The target is an OST-HTH/LOTUS domain-containing protein from Dysgonomonas.

Target sequence: MGSGDTHETILQKESHIFDEAFDFFEKECVTFSELGFVLKKIYPQYKPRRYGCKTLGAIYEKLDKYEIIQPEKKGASYFVRKK

Starting antibody Fv, with its heavy chain (HC) and light chain (LC) each numbered sequentially: VH: QVQLQESGAELVRPGASVKLSCKASGYTFTDSFANWVKQRPGQGLEWIGNIYSSTGVTNYNQKFKDKATLTVDKSSNTAYIQLSSPTSEDSAVYYCTRAGGIMRYWGQGTTLTVSA VL: DIQLTQSPALMSASPGEKVTMTCSASSSSDLLYWYQQKPRSSPKPWIYLTSNLRSGVPARFSGSGSGTSYSLTISSMEAEDAATYYCQQVVGTIRTFGGGTKLELK

This is the structural model for those sequences.
């Protein structure tokens, strides 16, 4: 971690990780399960707490270009799409 | 829609440094990785590396780490590849691509010829 | 070092024939892609994440595999399918292309 870094500045420096994961999919809506699968393959050591987050979903909520959508069906996974 | 415009064909002498460019336009999408891919005449594709346009984070194929330097100008949305000490082995078509996961968008390719 | 071996390097097929080509990886990763390239053209993304056809790719194409063994299949060869096909694997941050399979119309 660099000198003077906050969770927000670390996320800004490392946001490419989460953009890359999303860009593995050729579709508008990607579930957190799908994103987690890709992240395990490309950055297996990532930890949400590095960004002040408890979950992957909380990370994407902090990224301005994404929105989190709760599906209409009960029990269905939340998904991410670009605004 | 996304368009990638690569710089024009180049003919250089061995040892003369060369810098190729790739300008992205026409997209509503903010930041992404720009990839560079080499293809020698009649041969396959080789990934050189990529660069994330907003932060400058780079990833390199180890084969090219001492040959290629990737940079970006954020204000013009232009990615660059600089090839050091070119030899005839560097004669190839160089493609720029976007995005990070799948190489969704490809430029037209820049032909580099390094004279013998 | 990540190695991706495509087989065969060159093949031909008559219209209507089933075509299968393979991609063998030295490292296990389920992040595998296929690209189609025709002469004097940039490669085009064709199949993403092993088995998902990109929009506009004919349904006669399919991809399968996992771990270190992958294939691209054309159920019935068409003249327009003659091209070179490259697989590409992502392991961590590194991308590796296979050597390509050139498919010619017989």
């Amino acid at each position: 971690m660099g000198s003077g870094d906050t969770h927000e500045t670390i996320l800004q420096k490392e946001s490419h990780i989460f953009d890359e994961a999303f860009d593995f999919f050729e579709k508008e809506c990607v579930t957190f399960s799908e994103l987690g699968f890709v992240l395990k393959k490309i950055y297996p050591q990532y930890k949400p707490r590095r960004y002040g987050c408890k979950t992957l979903g909380a990370i994407y909520e902090k990224l301005d270009k994404y929105e989190i959508i709760q599906p209409e069906k009960k029990g269905a996974s939340y998904f991410v799409r670009k605004k | 829609q996304v368009q990638l415009q690569e710089s024009g064909a180049e003919l250089v002498r061995p040892g003369a440094s060369v810098k190729l460019s790739c300008k992205a336009s026409g997209y509503t999408f903010t930041d992404s990785f720009a990839n560079w891919v080499k293809q020698r005449p009649g041969q396959g594709l080789e990934w050189i590396g990529n660069i994330y346009s907003s932060t400058g984070v780079t990833n390199y194929n180890q084969k090219f780490k001492d040959k290629a330097t990737l940079t970006v100008d954020k204000s013009s949305n232009t990615a660059y590849i600089q090839l050091s000490s070119p030899t005839s082995e560097d004669s190839a078509v160089y493609y720029c691509t976007r995005a990070g996961g799948i190489m969704r968008y490809w430029g037209q390719g820049t032909t580099l010829t390094v004279s013998a | 070092d990540i190695q991706l071996t495509q087989s065969p390097a060159l093949m031909s097929a008559s219209p209507g024939e089933k075509v299968t080509m393979t991609c063998s990886a030295s490292s296990s990763s389920d992040l595998l892609y296929w690209y189609q390239q025709k002469p004097r053209s940039s490669p085009k993304p064709w199949i993403y994440l092993t088995s998902n056809l990109r929009s506009g790719v004919p349904a006669r194409f399919s991809g399968s595999g996992s771990g270190t063994s992958y294939s691209l299949t054309i159920s019935s060869m068409e003249a327009e399918d003659a091209a070179t096909y490259y697989c590409q694997q992502v392991v961590g941050t590194i991308r590796t292309f296979g050597g390509g399979t050139k498919l010619e119309l017989k």

Every statement about binding here comes from a computed assessment of predicted structures, so neither the structures nor the outcomes are measured.

## Threonine at HC 100

What happens with threonine in place of HC Gly100, in CDR-H3? The mutant is predicted to bind more weakly than the starting antibody.

The glycine only grazes the target's Glu20 and Asp23. Threonine rests against both, reaches Asp19 and makes a backbone hydrogen bond to Asp23, while HC Ile102 picks up contact with target Glu26. These added contacts do not explain the loss, though a branched side chain may restrict a loop that benefits from glycine's flexibility. The starting antibody remains the working design.

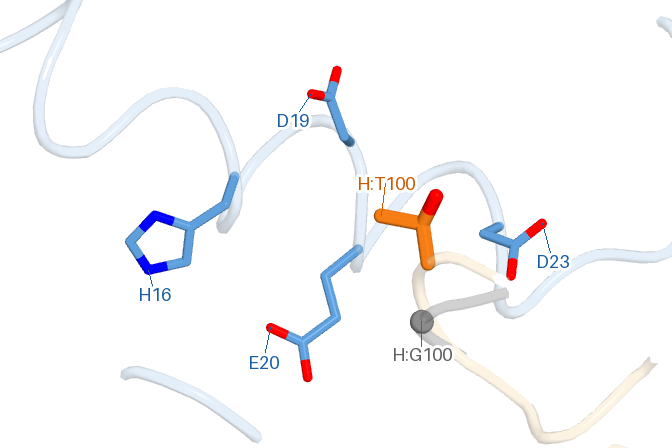
Threonine (orange) in place of HC Gly100 (gray), with target residues His16, Asp19, Glu20 and Asp23 in blue. Throughout, dashed lines are the polar contacts of just the one model drawn; some don't hold up in repeat predictions, and the text doesn't count them.

## Alanine at HC 101

How does alanine fare in place of the next residue, HC Gly101? Binding is predicted to be weaker.

Glycine here brushes the target's Glu20, Asp23 and Phe24, whereas alanine settles against Phe24. A methyl group beside an aromatic ring is usually a reasonable match, so the cost may lie in the shape of the loop. The glycine stays.

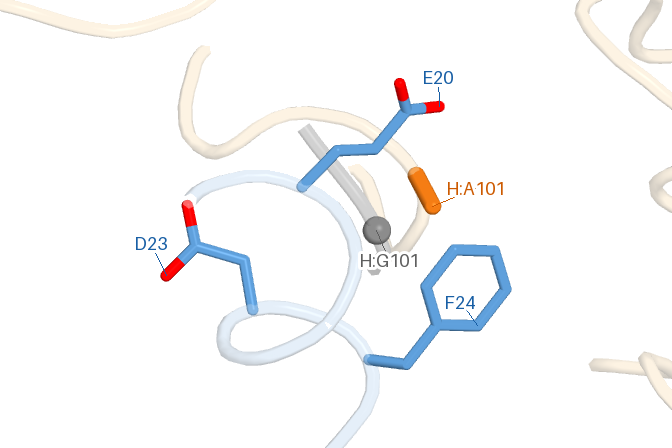
Alanine in place of HC Gly101, beside target Glu20, Asp23 and Phe24.

## Glutamine at HC 52, histidine at LC 95

What comes of glutamine in place of HC Tyr52, together with histidine in place of LC Arg95? This mutant is predicted to bind far more weakly and is set aside.

In the working design, the CDR-H2 tyrosine lies against target His16 and Asp19 and hydrogen-bonds to the aspartate. The CDR-L3 arginine forms a salt bridge with target Glu20. Glutamine has no ring, and histidine is shorter than arginine and mostly uncharged, so either could loosen the hold on this acidic helix. The mutant cannot be placed reliably on the target, leaving its contacts unknown.

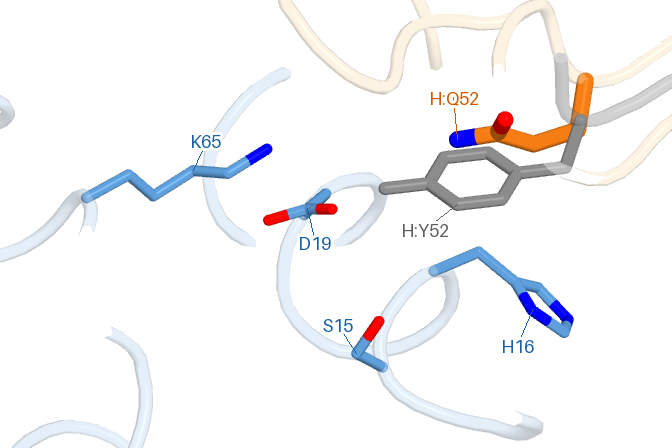
Glutamine in place of HC Tyr52, with target Ser15, His16, Asp19 and Lys65.

## Glutamate at HC 52, alanine at LC 92

And glutamate in place of HC Tyr52, paired with alanine in place of LC Gly92? The prediction is for much weaker binding, and neither replacement is kept.

No dependable binding arrangement emerges, so only the old contacts offer clues. Glutamate would put a negative charge where tyrosine hydrogen-bonds to target Asp19, inviting repulsion. Alanine might also disturb the backbone hydrogen bond between LC Gly92 and target Lys41.

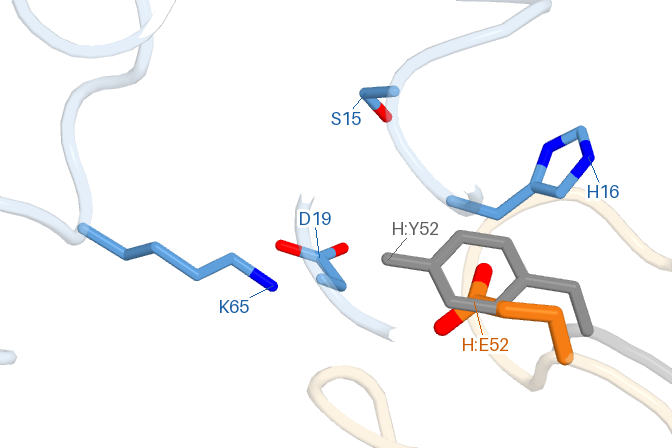
Glutamate in place of HC Tyr52, shown with target Ser15, His16, Asp19 and Lys65.

## Proline at HC 101, valine at LC 49

What is the effect of proline in place of HC Gly101 and valine in place of LC Leu49? With both, the antibody is predicted to bind far more weakly, so the working design stands.

The CDR-L2 leucine normally nestles against target Phe24 and Phe25, which a shorter valine may struggle to reach. Proline would stiffen CDR-H3 where even alanine is unfavorable. Both explanations are tentative because the modelled complex is too uncertain to read.

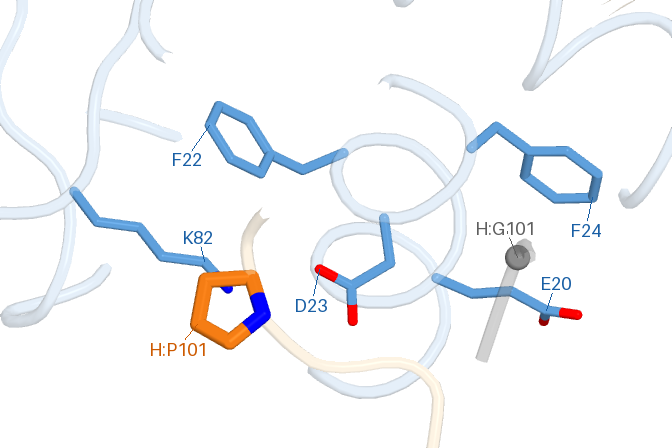
Proline in place of HC Gly101, laid onto the earlier design's pose near target Glu20, Asp23, Phe24 and Lys82.

## Alanine at LC 54, leucine at LC 92

How does the antibody respond to alanine in place of LC Arg54 and leucine in place of LC Gly92? It is predicted to bind more tightly.

Alanine gives up the arginine's packing and salt bridge with target Glu26, although neighboring LC Ser55 gains a backbone hydrogen bond to that glutamate. In CDR-L3, leucine trades the glycine's backbone hydrogen bond with target Lys41 for contact with Pro44, whose nonpolar ring suits it. The new contacts may outweigh the old, but neither replacement can be credited alone. Both enter the working design.

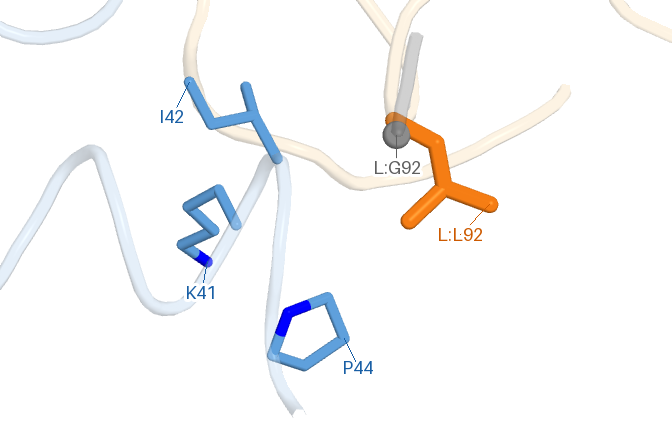
Leucine in place of LC Gly92, beside target Lys41, Ile42 and Pro44.

## Serine at HC 55, methionine at LC 48

Where do serine in place of HC Thr55 and methionine in place of LC Tyr48 lead? Predicted binding is about the same as for the working design.

Serine lets go of the threonine's contact with target Lys13. The framework tyrosine leans on target Phe25 and Glu26, and methionine keeps only Glu26. Meanwhile, LC Asp30 gains packing against target Lys41. The lost contacts may be minor, or offset by that gain. Neither replacement is carried forward.

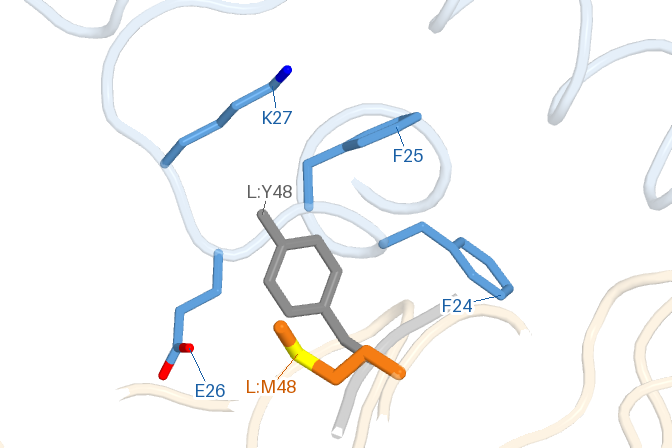
Methionine in place of LC Tyr48, with target Phe24, Phe25, Glu26 and Lys27.

## Tryptophan at HC 33, aspartate at LC 95

What about tryptophan in place of HC Phe33, along with aspartate in place of LC Arg95? The mutant is predicted to bind much more weakly and is dropped.

The CDR-H1 phenylalanine sits against target His16 and Glu20, and the arginine pairs with that same glutamate. Aspartate would turn the attraction into repulsion, while tryptophan could crowd the site. With no trustworthy model of the complex, both remain inferences.

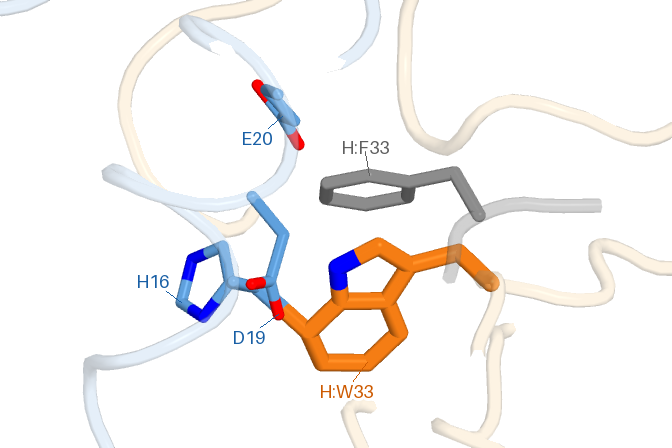
Tryptophan in place of HC Phe33, with target His16, Asp19 and Glu20.

## Leucine at HC 100, glycine at LC 92

What follows from leucine in place of HC Gly100, with glycine back in place of LC Leu92? Far weaker binding is predicted, and the working design is unchanged.

The new leucine merely skims target Asp23, Phe25, Glu26 and Lys82. Beside it, HC Ala99 loses its packing against Asp23 and HC Gly101 gains a hydrogen bond to that residue's backbone, suggesting that the loop shifts. The restored LC glycine recovers its bond with target Lys41 but forfeits Pro44. Either replacement could contribute to the drop.

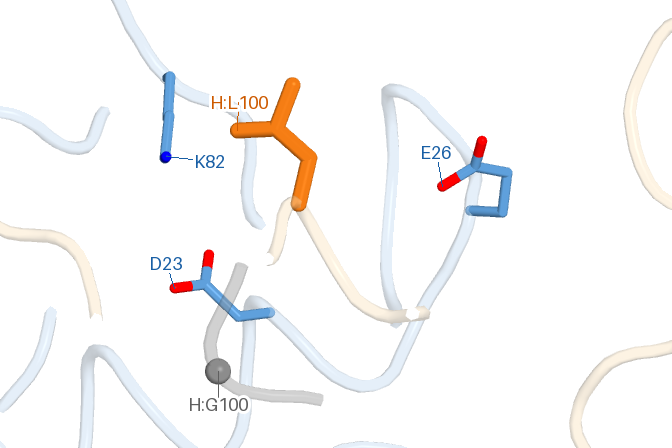
Leucine in place of HC Gly100, with the old binder laid onto the new pose near target Asp23, Glu26 and Lys82.

## Isoleucine at HC 57, leucine at HC 100

How does leucine in place of HC Gly100 do alongside isoleucine in place of HC Val57? This mutant, too, is predicted to bind far more weakly and is not kept.

Valine rests on target His16, which isoleucine hardly reaches. The leucine presses against target Asp19 and Asp23, with a backbone hydrogen bond to the latter. Elsewhere, HC Asp31 loses its hydrogen bond and packing with target Lys65, and HC Tyr52 no longer packs against Asp19. A bulky nonpolar group among these acidic residues may displace better partners, although the isoleucine could share the blame.

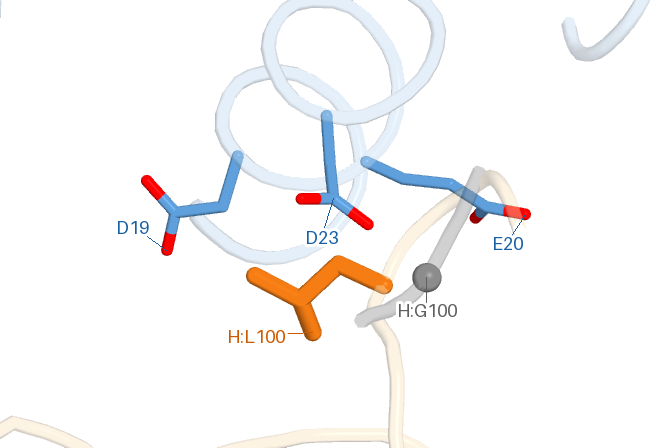
Leucine in place of HC Gly100, beside target Asp19, Glu20 and Asp23.

## Aspartate at HC 99, phenylalanine at LC 49

What do aspartate in place of HC Ala99 and phenylalanine in place of LC Leu49 bring? Together they weaken predicted binding, so both original residues stay.

Like alanine, the aspartate lies against target Asp23, but now two negative charges sit close together. Phenylalanine preserves the leucine's contacts with target Phe24 and Phe25 and adds Val38. Repulsion seems the likelier cause, though the larger ring is not tested alone.

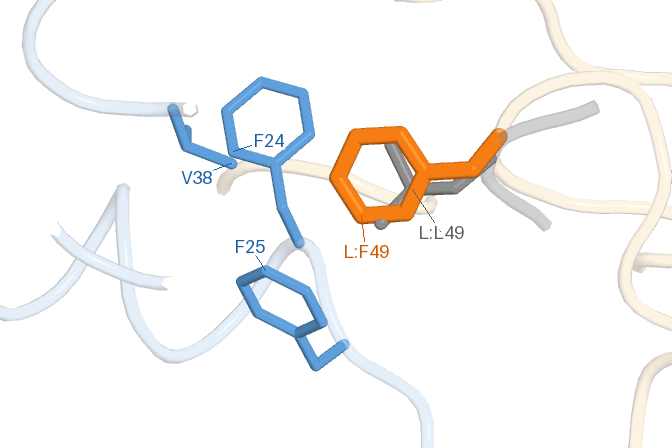
Phenylalanine in place of LC Leu49, with target Phe24, Phe25 and Val38.

## Tyrosine at HC 33, lysine at HC 104

How do tyrosine in place of HC Phe33 and lysine in place of HC Arg104 play out? The mutant is predicted to bind more weakly than the working design, which is retained.

Tyrosine meets target His16 and Glu20 just as phenylalanine does. Lysine, however, keeps only a faint contact with target Glu26, where arginine has both packing and a salt bridge. HC Thr55 also parts from target Lys13. The cost could come from these losses or from accommodating the tyrosine's hydroxyl.

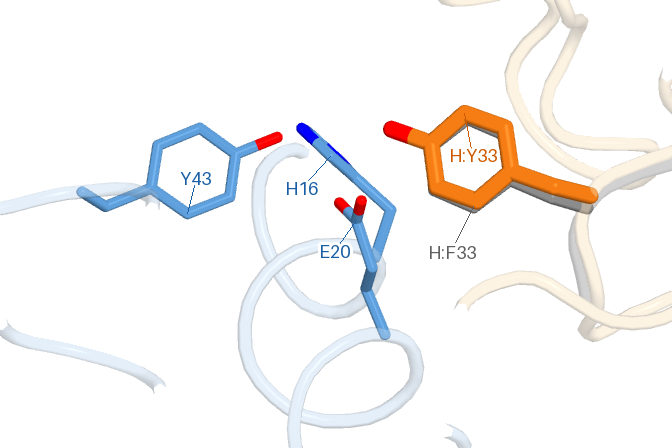
Tyrosine in place of HC Phe33, near target His16, Glu20 and Tyr43.

## Alanine at HC 32, serine at LC 31

What results from alanine in place of HC Ser32 and serine in place of LC Leu31? Predicted binding weakens sharply, and the pair is discarded.

HC Ser32 makes only glancing contact with target Asp23, whereas the CDR-L1 leucine fits against target Phe24 and Lys41. A small polar serine would cover that ring and the lysine's carbon chain poorly, making it the stronger suspect. The mutant's position on the target is too uncertain to confirm this.

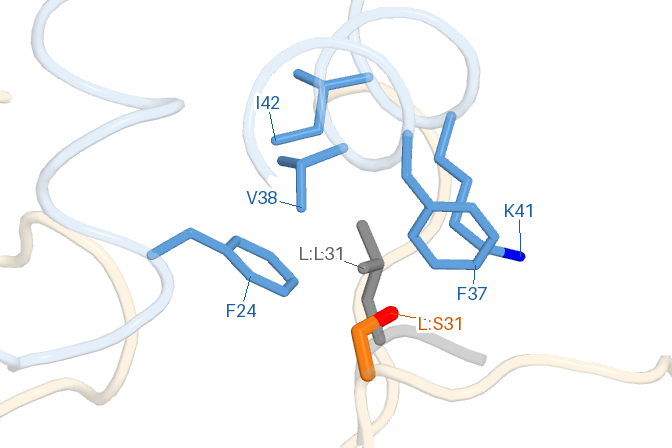
Serine in place of LC Leu31, with target Phe24, Phe37, Val38, Lys41 and Ile42.

## Lysine at HC 103

What does lysine do in place of HC Met103, in CDR-H3? The mutant is predicted to bind far more tightly and becomes the working design.

Neither side chain holds a consistent contact with the target, but the neighbors change partners. HC Gly101 gains a backbone hydrogen bond to target Lys82, and HC Ile102 exchanges its backbone bond with target Asp23 for packing against Lys27 and Glu28. Packing is lost between HC Thr55 and target Lys13, and between HC Arg104 and target Glu26. The lysine probably acts indirectly by reshaping the loop, and its positive charge may also suit this acidic stretch of the target.

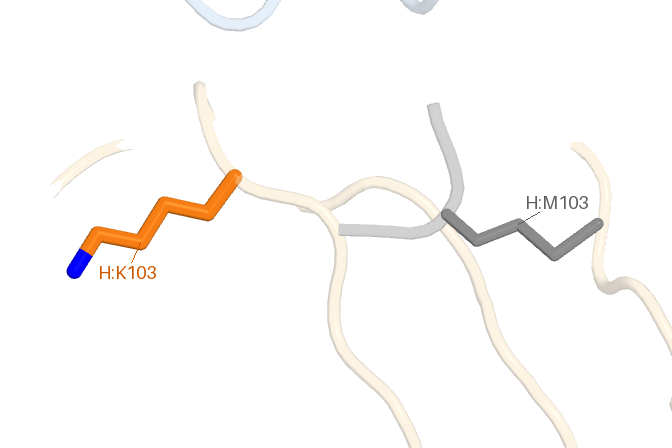
Lysine in place of HC Met103, with the old binder laid onto the new pose and no target residue close enough to draw.

## Isoleucine at HC 31, leucine at HC 101

How does the antibody fare with isoleucine in place of HC Asp31 and leucine in place of HC Gly101? It is predicted to bind far more weakly, and neither replacement is adopted.

Both original residues make backbone hydrogen bonds, the aspartate to target Lys65 and the glycine to target Lys82. No convincing complex emerges for the mutant. Leucine may be too large for this part of the loop, in keeping with the alanine result, while isoleucine removes a negative charge near Lys65.

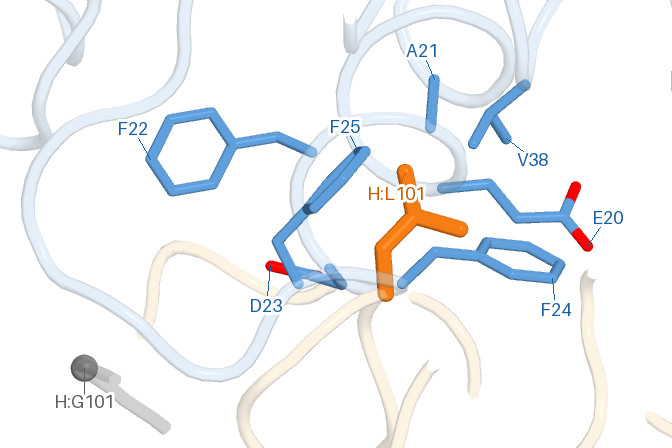
Leucine in place of HC Gly101, laid onto the earlier design's pose among target residues including Glu20, Asp23, Phe24 and Phe25.

## What the target wants

The best design overall carries lysine in place of HC Met103, alanine in place of LC Arg54 and leucine in place of LC Gly92. It is predicted to bind far more tightly than the starting antibody, with a confidently modelled interface.

Its sequence: VH: QVQLQESGAELVRPGASVKLSCKASGYTFTDSFANWVKQRPGQGLEWIGNIYSSTGVTNYNQKFKDKATLTVDKSSNTAYIQLSSPTSEDSAVYYCTRAGGIKRYWGQGTTLTVSA VL: DIQLTQSPALMSASPGEKVTMTCSASSSSDLLYWYQQKPRSSPKPWIYLTSNLASGVPARFSGSGSGTSYSLTISSMEAEDAATYYCQQVVLTIRTFGGGTKLELK

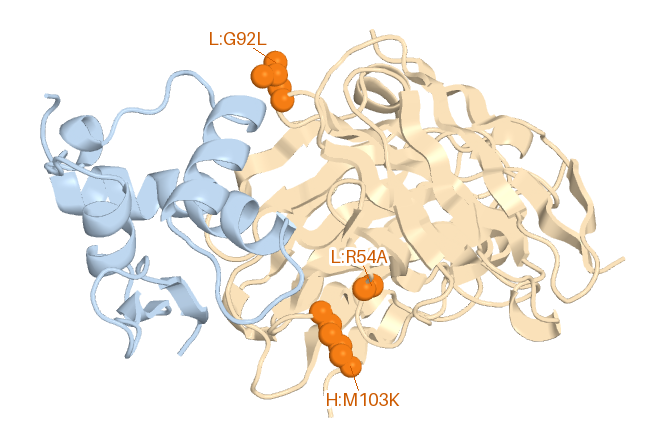
The whole final complex, with the target pale blue, the binder pale orange and the side chains that differ from the start as orange spheres.

The predictions favor a nonpolar cover for the target's Phe24 and Phe25. LC Leu31, Tyr33, Leu49 and Val90 gather around the first ring, and LC Tyr48 and Leu49 meet the second. Nearby, LC Leu92 rests on target Pro44, and the acidic LC Asp30 pairs with target Lys41. Along the target helix bearing His16, Asp19 and Glu20, they favor keeping the aromatic HC Phe33 and Tyr52, with LC Arg95 supplying a positive partner for Glu20.

In CDR-H3, the favored pattern is a small neutral residue at HC 99, glycines at HC 100 and 101, and lysine at HC 103, which helps without a steady contact of its own. Salt bridges to target Glu26 look more negotiable, since predicted binding improves in the mutant that loses the one from LC Arg54.

The predictions argue against adding side chains at either CDR-H3 glycine, even when contacts increase. On the less direct evidence of paired replacements, they also disfavor shrinking the leucines around target Phe24 and placing acidic side chains opposite target Asp19, Glu20 or Asp23.